A lone tyrosine sits among the leucines and valines on the strands of this site on Fic, a bacterial cell filamentation protein. Helices beside it add more nonpolar surface, and acidic side chains lie around it. Facing them is a 63-residue minibinder that makes contact through two helices.

Target sequence: MLPEKSNSEILLYQTEDGQLKIQVRLENETVWLTQAHMVELFQTTKQNISLHIKNIFEEGELDEKSVVKEYLTTATDGKNYKVNYYNLDVIISM

Starting binder: SRAAKRRQHMRNSRRLMNMLNGQLKRSKAEARPGDKRGARIIRALERIIPEAKRKHAARYKRL

Predicted starting complex, target first:
Amino acid sequence: MLPEKSNSEILLYQTEDGQLKIQVRLENETVWLTQAHMVELFQTTKQNISLHIKNIFEEGELDEKSVVKEYLTTATDGKNYKVNYYNLDVIISM
Amino acid sequence: SRAAKRRQHMRNSRRLMNMLNGQLKRSKAEARPGDKRGARIIRALERIIPEAKRKHAARYKRL
Repeated sequence: MLPEKSNSEILLYQTEDGQLKIQVRLENETVWLTQAHMVELFQTTKQNISLHIKNIFEEGELDEKSVVKEYLTTATDGKNYKVNYYNLDVIISM
Repeated sequence: SRAAKRRQHMRNSRRLMNMLNGQLKRSKAEARPGDKRGARIIRALERIIPEAKRKHAARYKRL
């Protein structure tokens, strides 16, 4: 059976100094990260990342529908939760 | 300030490019003959890295 959903790959990236591991999602020839991933990557706060994303979309610089994607994640309670991933365009704008 | 935004942009750009380049180097080092998943990952990163460089430069100019 051909997997029709997604060509995504999840990679564990370790930073140059070896201290941080980030799950990087590669899909549709671009990279997708969660806000938590960007907090760790840019060594900043969740509040700072959240504020920048809010400003980007309020200013209309990027079309939210084209740069945000939800993925289902199964939590330890067995339930599926939707988690937002942000593509390269958002990541670069941080 | 404009200068502060540009400095932050350059710091974030360096971290993102280090992540992408590091993963490409790791993927190439771990690739084995016939590894189709590894080949897809390498190809994707080889496209993404120059795209990211172009987009960082463009954003720097707009700041």

The structures and binding effects here all come from prediction, so treat them as plausible guesses that nobody has measured. Each variant makes one replacement in the template, meaning the best binder so far.

## Ala44 to valine

Is A44V predicted to be favourable or unfavourable for binding?

Result: Neither; it looks neutral, and the template stays. Ala44, on the binder's second helix, only grazes target Glu29, whereas the larger valine rests against it. Elsewhere, binder Arg59 trades contacts with target Ile92 and the Ser93 backbone for a salt bridge to target Glu59, so gains and losses may cancel.

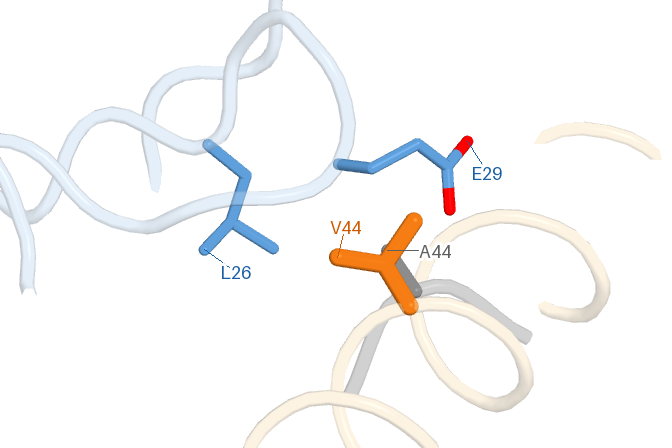
A44V beside target Leu26 and Glu29, with the old side chain gray, the new one orange and target residues blue. Each close-up shows one of several predicted models, with close polar atoms joined by dashes; the text follows the consensus of the predictions, so the two can differ.

## Asn12 to lysine

What is N12K likely to do to binding?

Result: Likely nothing, so it is not kept. Asn12, on the binder's first helix, lies against target Phe42 and hydrogen-bonds to the backbone of target Met94. Lysine gives up that bond but touches both residues, and its long hydrocarbon stem may make up the difference.

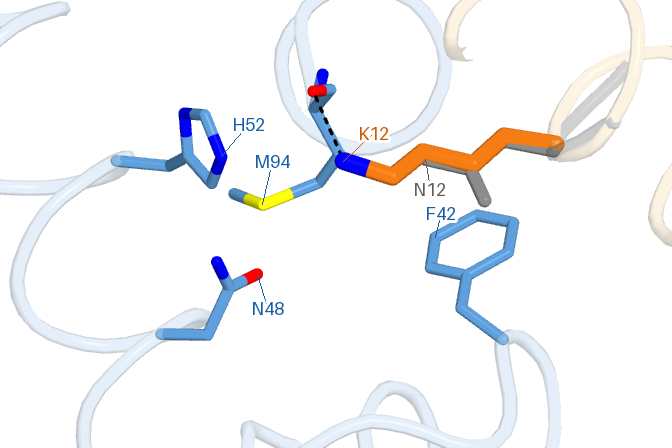
N12K with target Phe42, Asn48, His52 and Met94.

## Met19 to glutamine

Does M19Q compromise predicted binding relative to the template?

Result: Yes, it does, and methionine stays. From the first helix, binder Met19 nestles among target Tyr13, Val24 and Leu41. Glutamine loses Val24, and its polar amide probably suits these greasy surroundings poorly. Farther off, binder Arg37 lets go of target Glu9, and binder Leu45 of target Leu26.

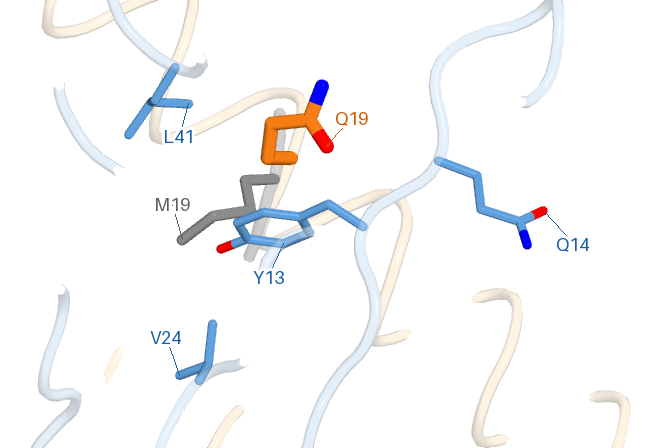
M19Q among target Tyr13, Val24 and Leu41.

## Ile48 to asparagine

Should we expect I48N to weaken or strengthen binding?

Result: It weakens predicted binding greatly and is discarded. Ile48, on the binder's second helix, presses against target Glu29 and Thr30. Asparagine instead hydrogen-bonds to the Glu29 backbone and touches target Leu88, while neighbouring contacts rearrange. The new bond seems a poor exchange for the fit of a branched, nonpolar side chain.

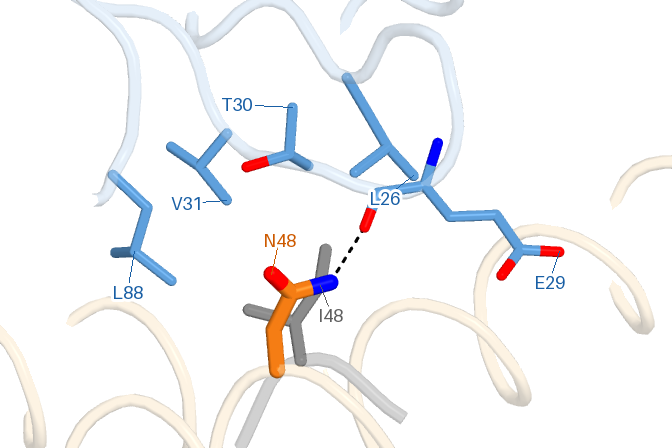
I48N with target Glu29, Thr30 and Leu88.

## Ala44 to aspartate

Does the prediction make A44D favourable or unfavourable for binding?

Result: Neither, and the template keeps alanine. Where binder Ala44 hardly reaches target Glu29, aspartate makes contact and brings like charges close together. You might expect a penalty. Perhaps the added contact offsets it, along with a new hydrogen bond from binder Arg15 to the backbone of target Leu41.

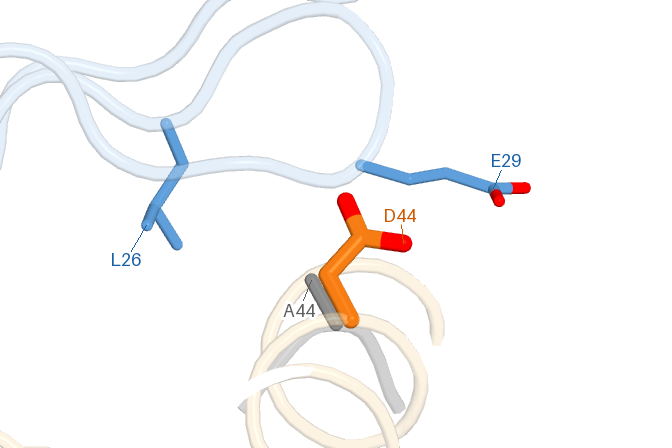
A44D next to target Leu26 and Glu29.

## His56 to asparagine

What is the likely effect of H56N on binding?

Result: It likely enhances it, and this variant becomes the template. On the binder's second helix, histidine and the smaller asparagine both lean on target Ile92. The only contact to change is a lost salt bridge between binder Arg62 and target Glu61, so the contacts do not explain the gain.

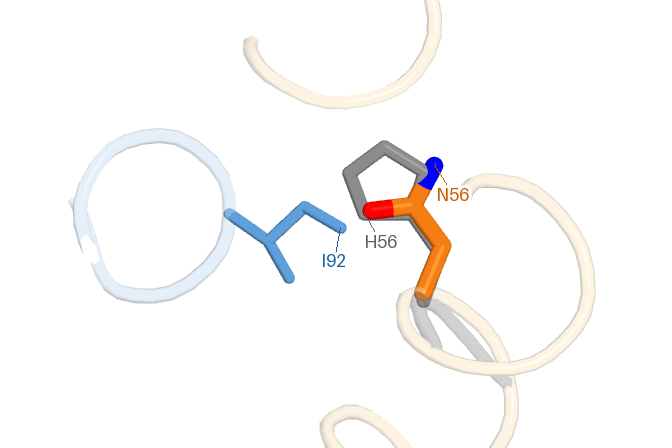
H56N beside target Ile92.

## Asn18 to histidine

Is N18H expected to compromise binding relative to this new template?

Result: No, it matches it, and Asn18 remains. This residue on the binder's first helix hydrogen-bonds to target Glu16. Histidine instead lays its ring against target Tyr13 and Glu16, and binder Arg62 regains its salt bridge. Trading a polar bond for ring contact appears to come out even.

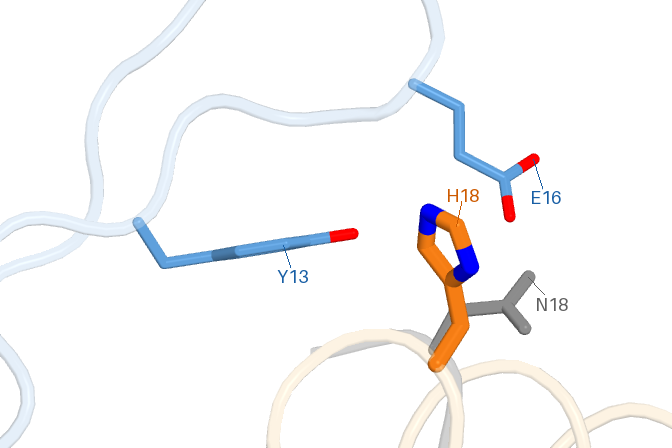
N18H with target Tyr13 and Glu16.

## Arg62 to glutamine

Does R62Q weaken or strengthen modelled binding?

Result: Neither; it holds steady, and the template is unchanged. Near the end of the binder's second helix, Arg62 has no lasting contact in this template, and glutamine finds none either. Target Glu61 pairs with binder Arg59 in the variant. There is probably little here to lose.

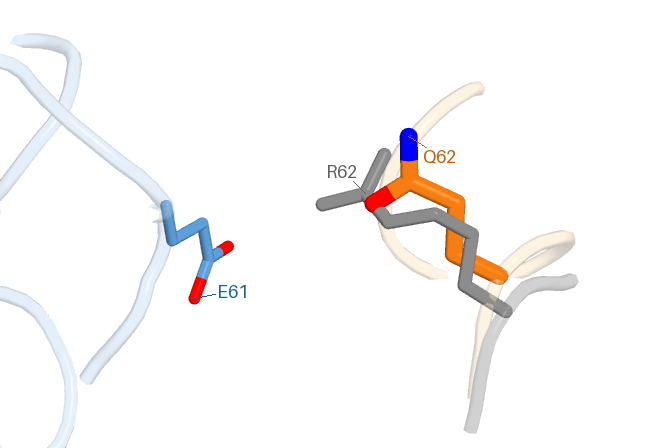
R62Q and target Glu61.

## Ile48 to asparagine, alongside Asn56

With H56N in place, is I48N favourable or unfavourable for predicted binding?

Result: Strongly unfavourable, so isoleucine stays. Asparagine again bonds to the backbone of target Glu29 while giving up the isoleucine's packing against Glu29 and Thr30. Binder Leu45 again leaves target Leu26, and binder Gln23 also leaves target Tyr13. A large loss on both templates supports the idea that this position needs nonpolar bulk.

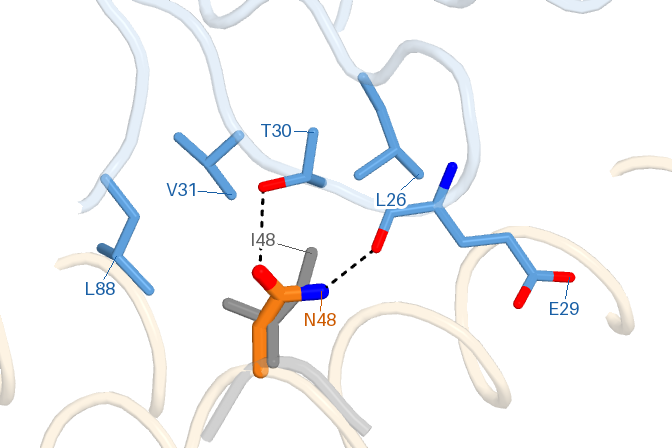
I48N amid target Leu26, Glu29, Thr30 and Val31.

## Arg59 to lysine

How is R59K likely to affect binding?

Result: Probably not at all, and it is not adopted. Arg59, on the binder's second helix, touches target Ile92 and Ser93 and hydrogen-bonds to the Ser93 backbone. Lysine loses Ile92 but preserves the charge and the hold on Ser93, which may be enough. Binder Arg62 also pairs with target Glu61 again.

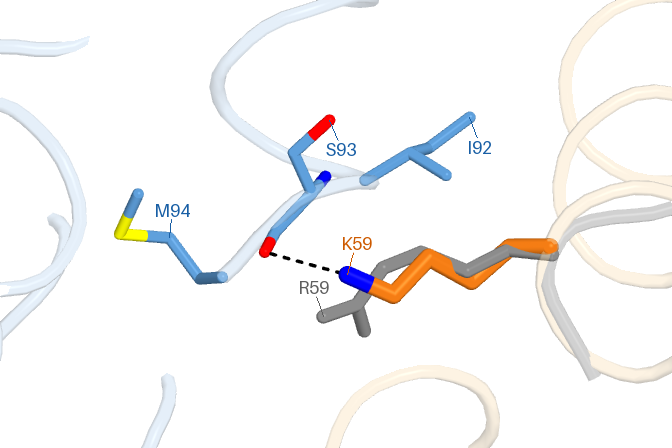
R59K near target Ile92, Ser93 and Met94.

## Ala52 to valine

Does A52V compromise computed binding compared with the template?

Result: Yes, so alanine is retained. Either side chain reaches from the binder's second helix to target Leu88. With valine, binder Ile48 gains target Val31, but the first helix loses hydrogen bonds from Asn18 to target Glu16 and from Gln23 and Arg26 to the backbone of target Leu12. Extra bulk in a close fit may shift how the binder sits.

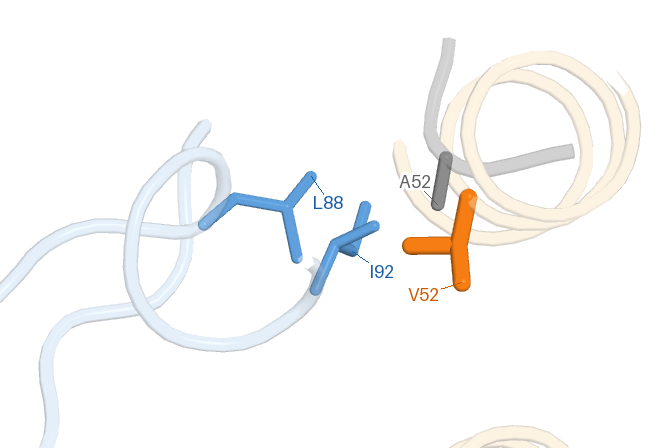
A52V with target Leu88 and Ile92.

## Met19 to isoleucine

Is M19I predicted to weaken or strengthen binding?

Result: To weaken it, and the template keeps Met19. Isoleucine holds target Leu41 and adds Leu12, but loses the methionine's contacts with Tyr13 and Val24. The binder's hydrogen bonds to the Leu12 backbone also go. Since glutamine and isoleucine both miss Val24, the position seems to need a side chain that is long and flexible as well as nonpolar.

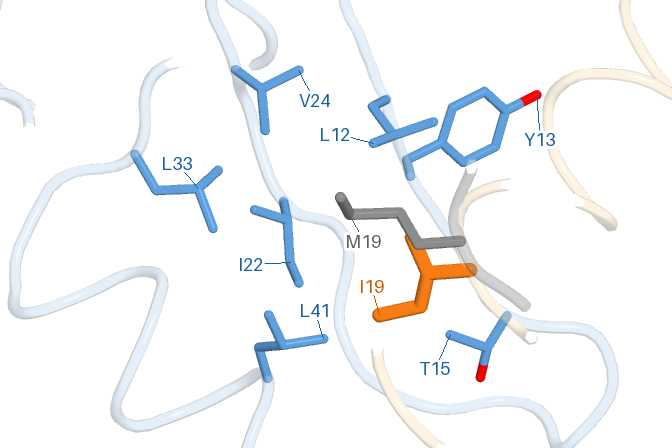
M19I among target Leu12, Tyr13, Val24 and Leu41.

## Gln23 to leucine

Would you expect Q23L to be favourable or unfavourable for binding?

Result: Favourable in the prediction, and it joins H56N in the template. Gln23, on the binder's first helix, touches target Leu11 and Tyr13 and hydrogen-bonds to the Leu12 backbone. Leucine gives up the bond, keeps the packing and adds target Val24.

Around it, binder Met19, Leu20 and Ile41 gain target Leu33, Val31 and Leu26, respectively. Binder Arg26 and Arg37 lose their bonds to the target backbone, and binder Leu45 leaves Leu26. A more continuous hydrophobic patch apparently outweighs those losses.

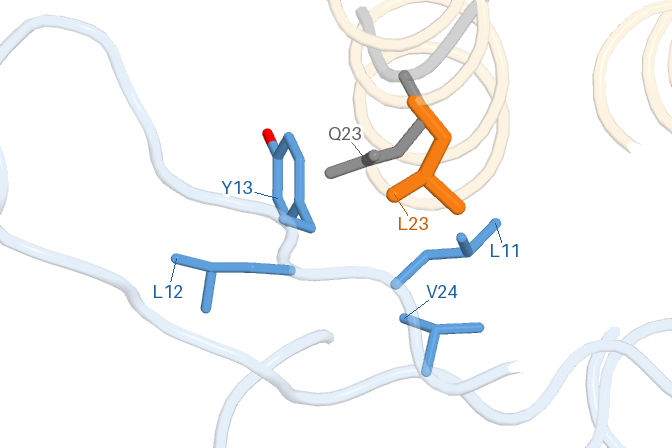
Q23L with target Leu11, Leu12, Tyr13 and Val24.

## Arg37 to alanine

What is R37A likely to do to binding?

Result: Likely nothing, and the template stands. Arg37, on the binder's second helix, lies along target Glu9 and forms a salt bridge with it, whereas alanine scarcely reaches it. Binder Arg40 also pairs with Glu9, which may make the lost bridge dispensable.

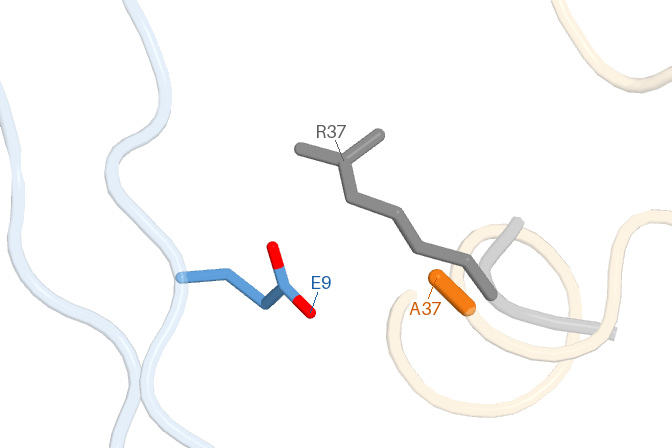
R37A beside target Glu9.

## Asn12 to phenylalanine

Does N12F compromise the template's predicted binding?

Result: No, it comes out level and is not carried forward. Phenylalanine lacks the hydrogen bond from binder Asn12 to the backbone of target Met94, but spreads over target Phe42, Thr44 and Met94. Elsewhere, binder Gln8 gains a hydrogen bond to target His52 while binder Arg62 loses its salt bridge. As with lysine, more packing seems only to compensate.

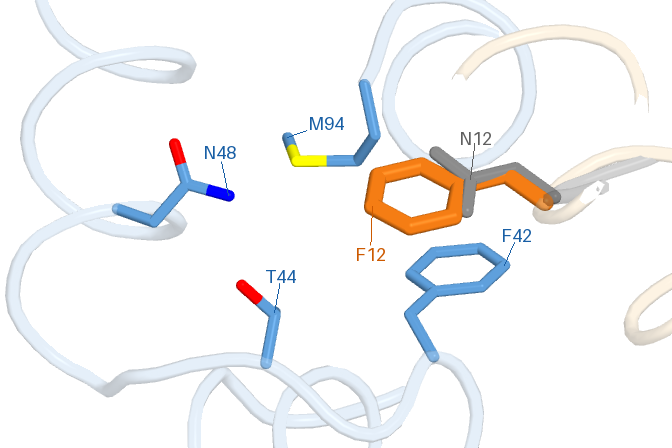
N12F with target Phe42, Thr44 and Met94.

## Arg26 to methionine

Does R26M weaken or strengthen computed binding?

Result: Neither; it is steady, and arginine stays. Arg26, on the binder's first helix, rests on target Leu12, while methionine makes no lasting contact. Binder Met19 loses target Leu33, and target Leu26 and Val31 switch binder partners. The arginine's contact appears to add little in this template.

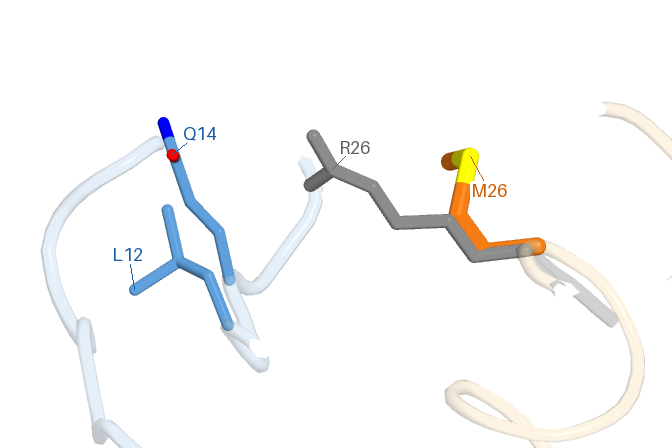
R26M near target Leu12 and Gln14.

## What this target wants

The best design carries H56N and Q23L. It is predicted to bind far better than the start, and its interface is modelled with confidence.

Final binder: SRAAKRRQHMRNSRRLMNMLNGLLKRSKAEARPGDKRGARIIRALERIIPEAKRKNAARYKRL

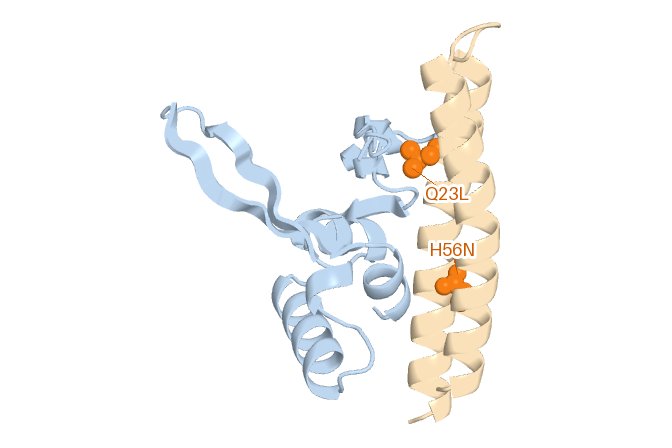
The final complex, with the target pale blue, the binder pale orange and the side chains from Q23L and H56N as orange spheres.

The predictions favour a well-fitted hydrophobic centre. On the binder's first helix, that means flexible methionine at 19 and leucine at 23, both covering target Tyr13 and Val24. On the second, it means isoleucine at 48 against target Glu29 and Thr30, and a small alanine at 52 against target Leu88. Asparagine is preferred to histidine at 56, for reasons the contacts leave open.

Binder positions 12, 18, 26, 37, 44, 59 and 62 tolerate the replacements tried, so an extra contact or an individual salt bridge there seems to matter little. The predictions advise against a polar amide at 19 or especially 48, even one that gains a hydrogen bond, and against branching close to the backbone at 19 or 52.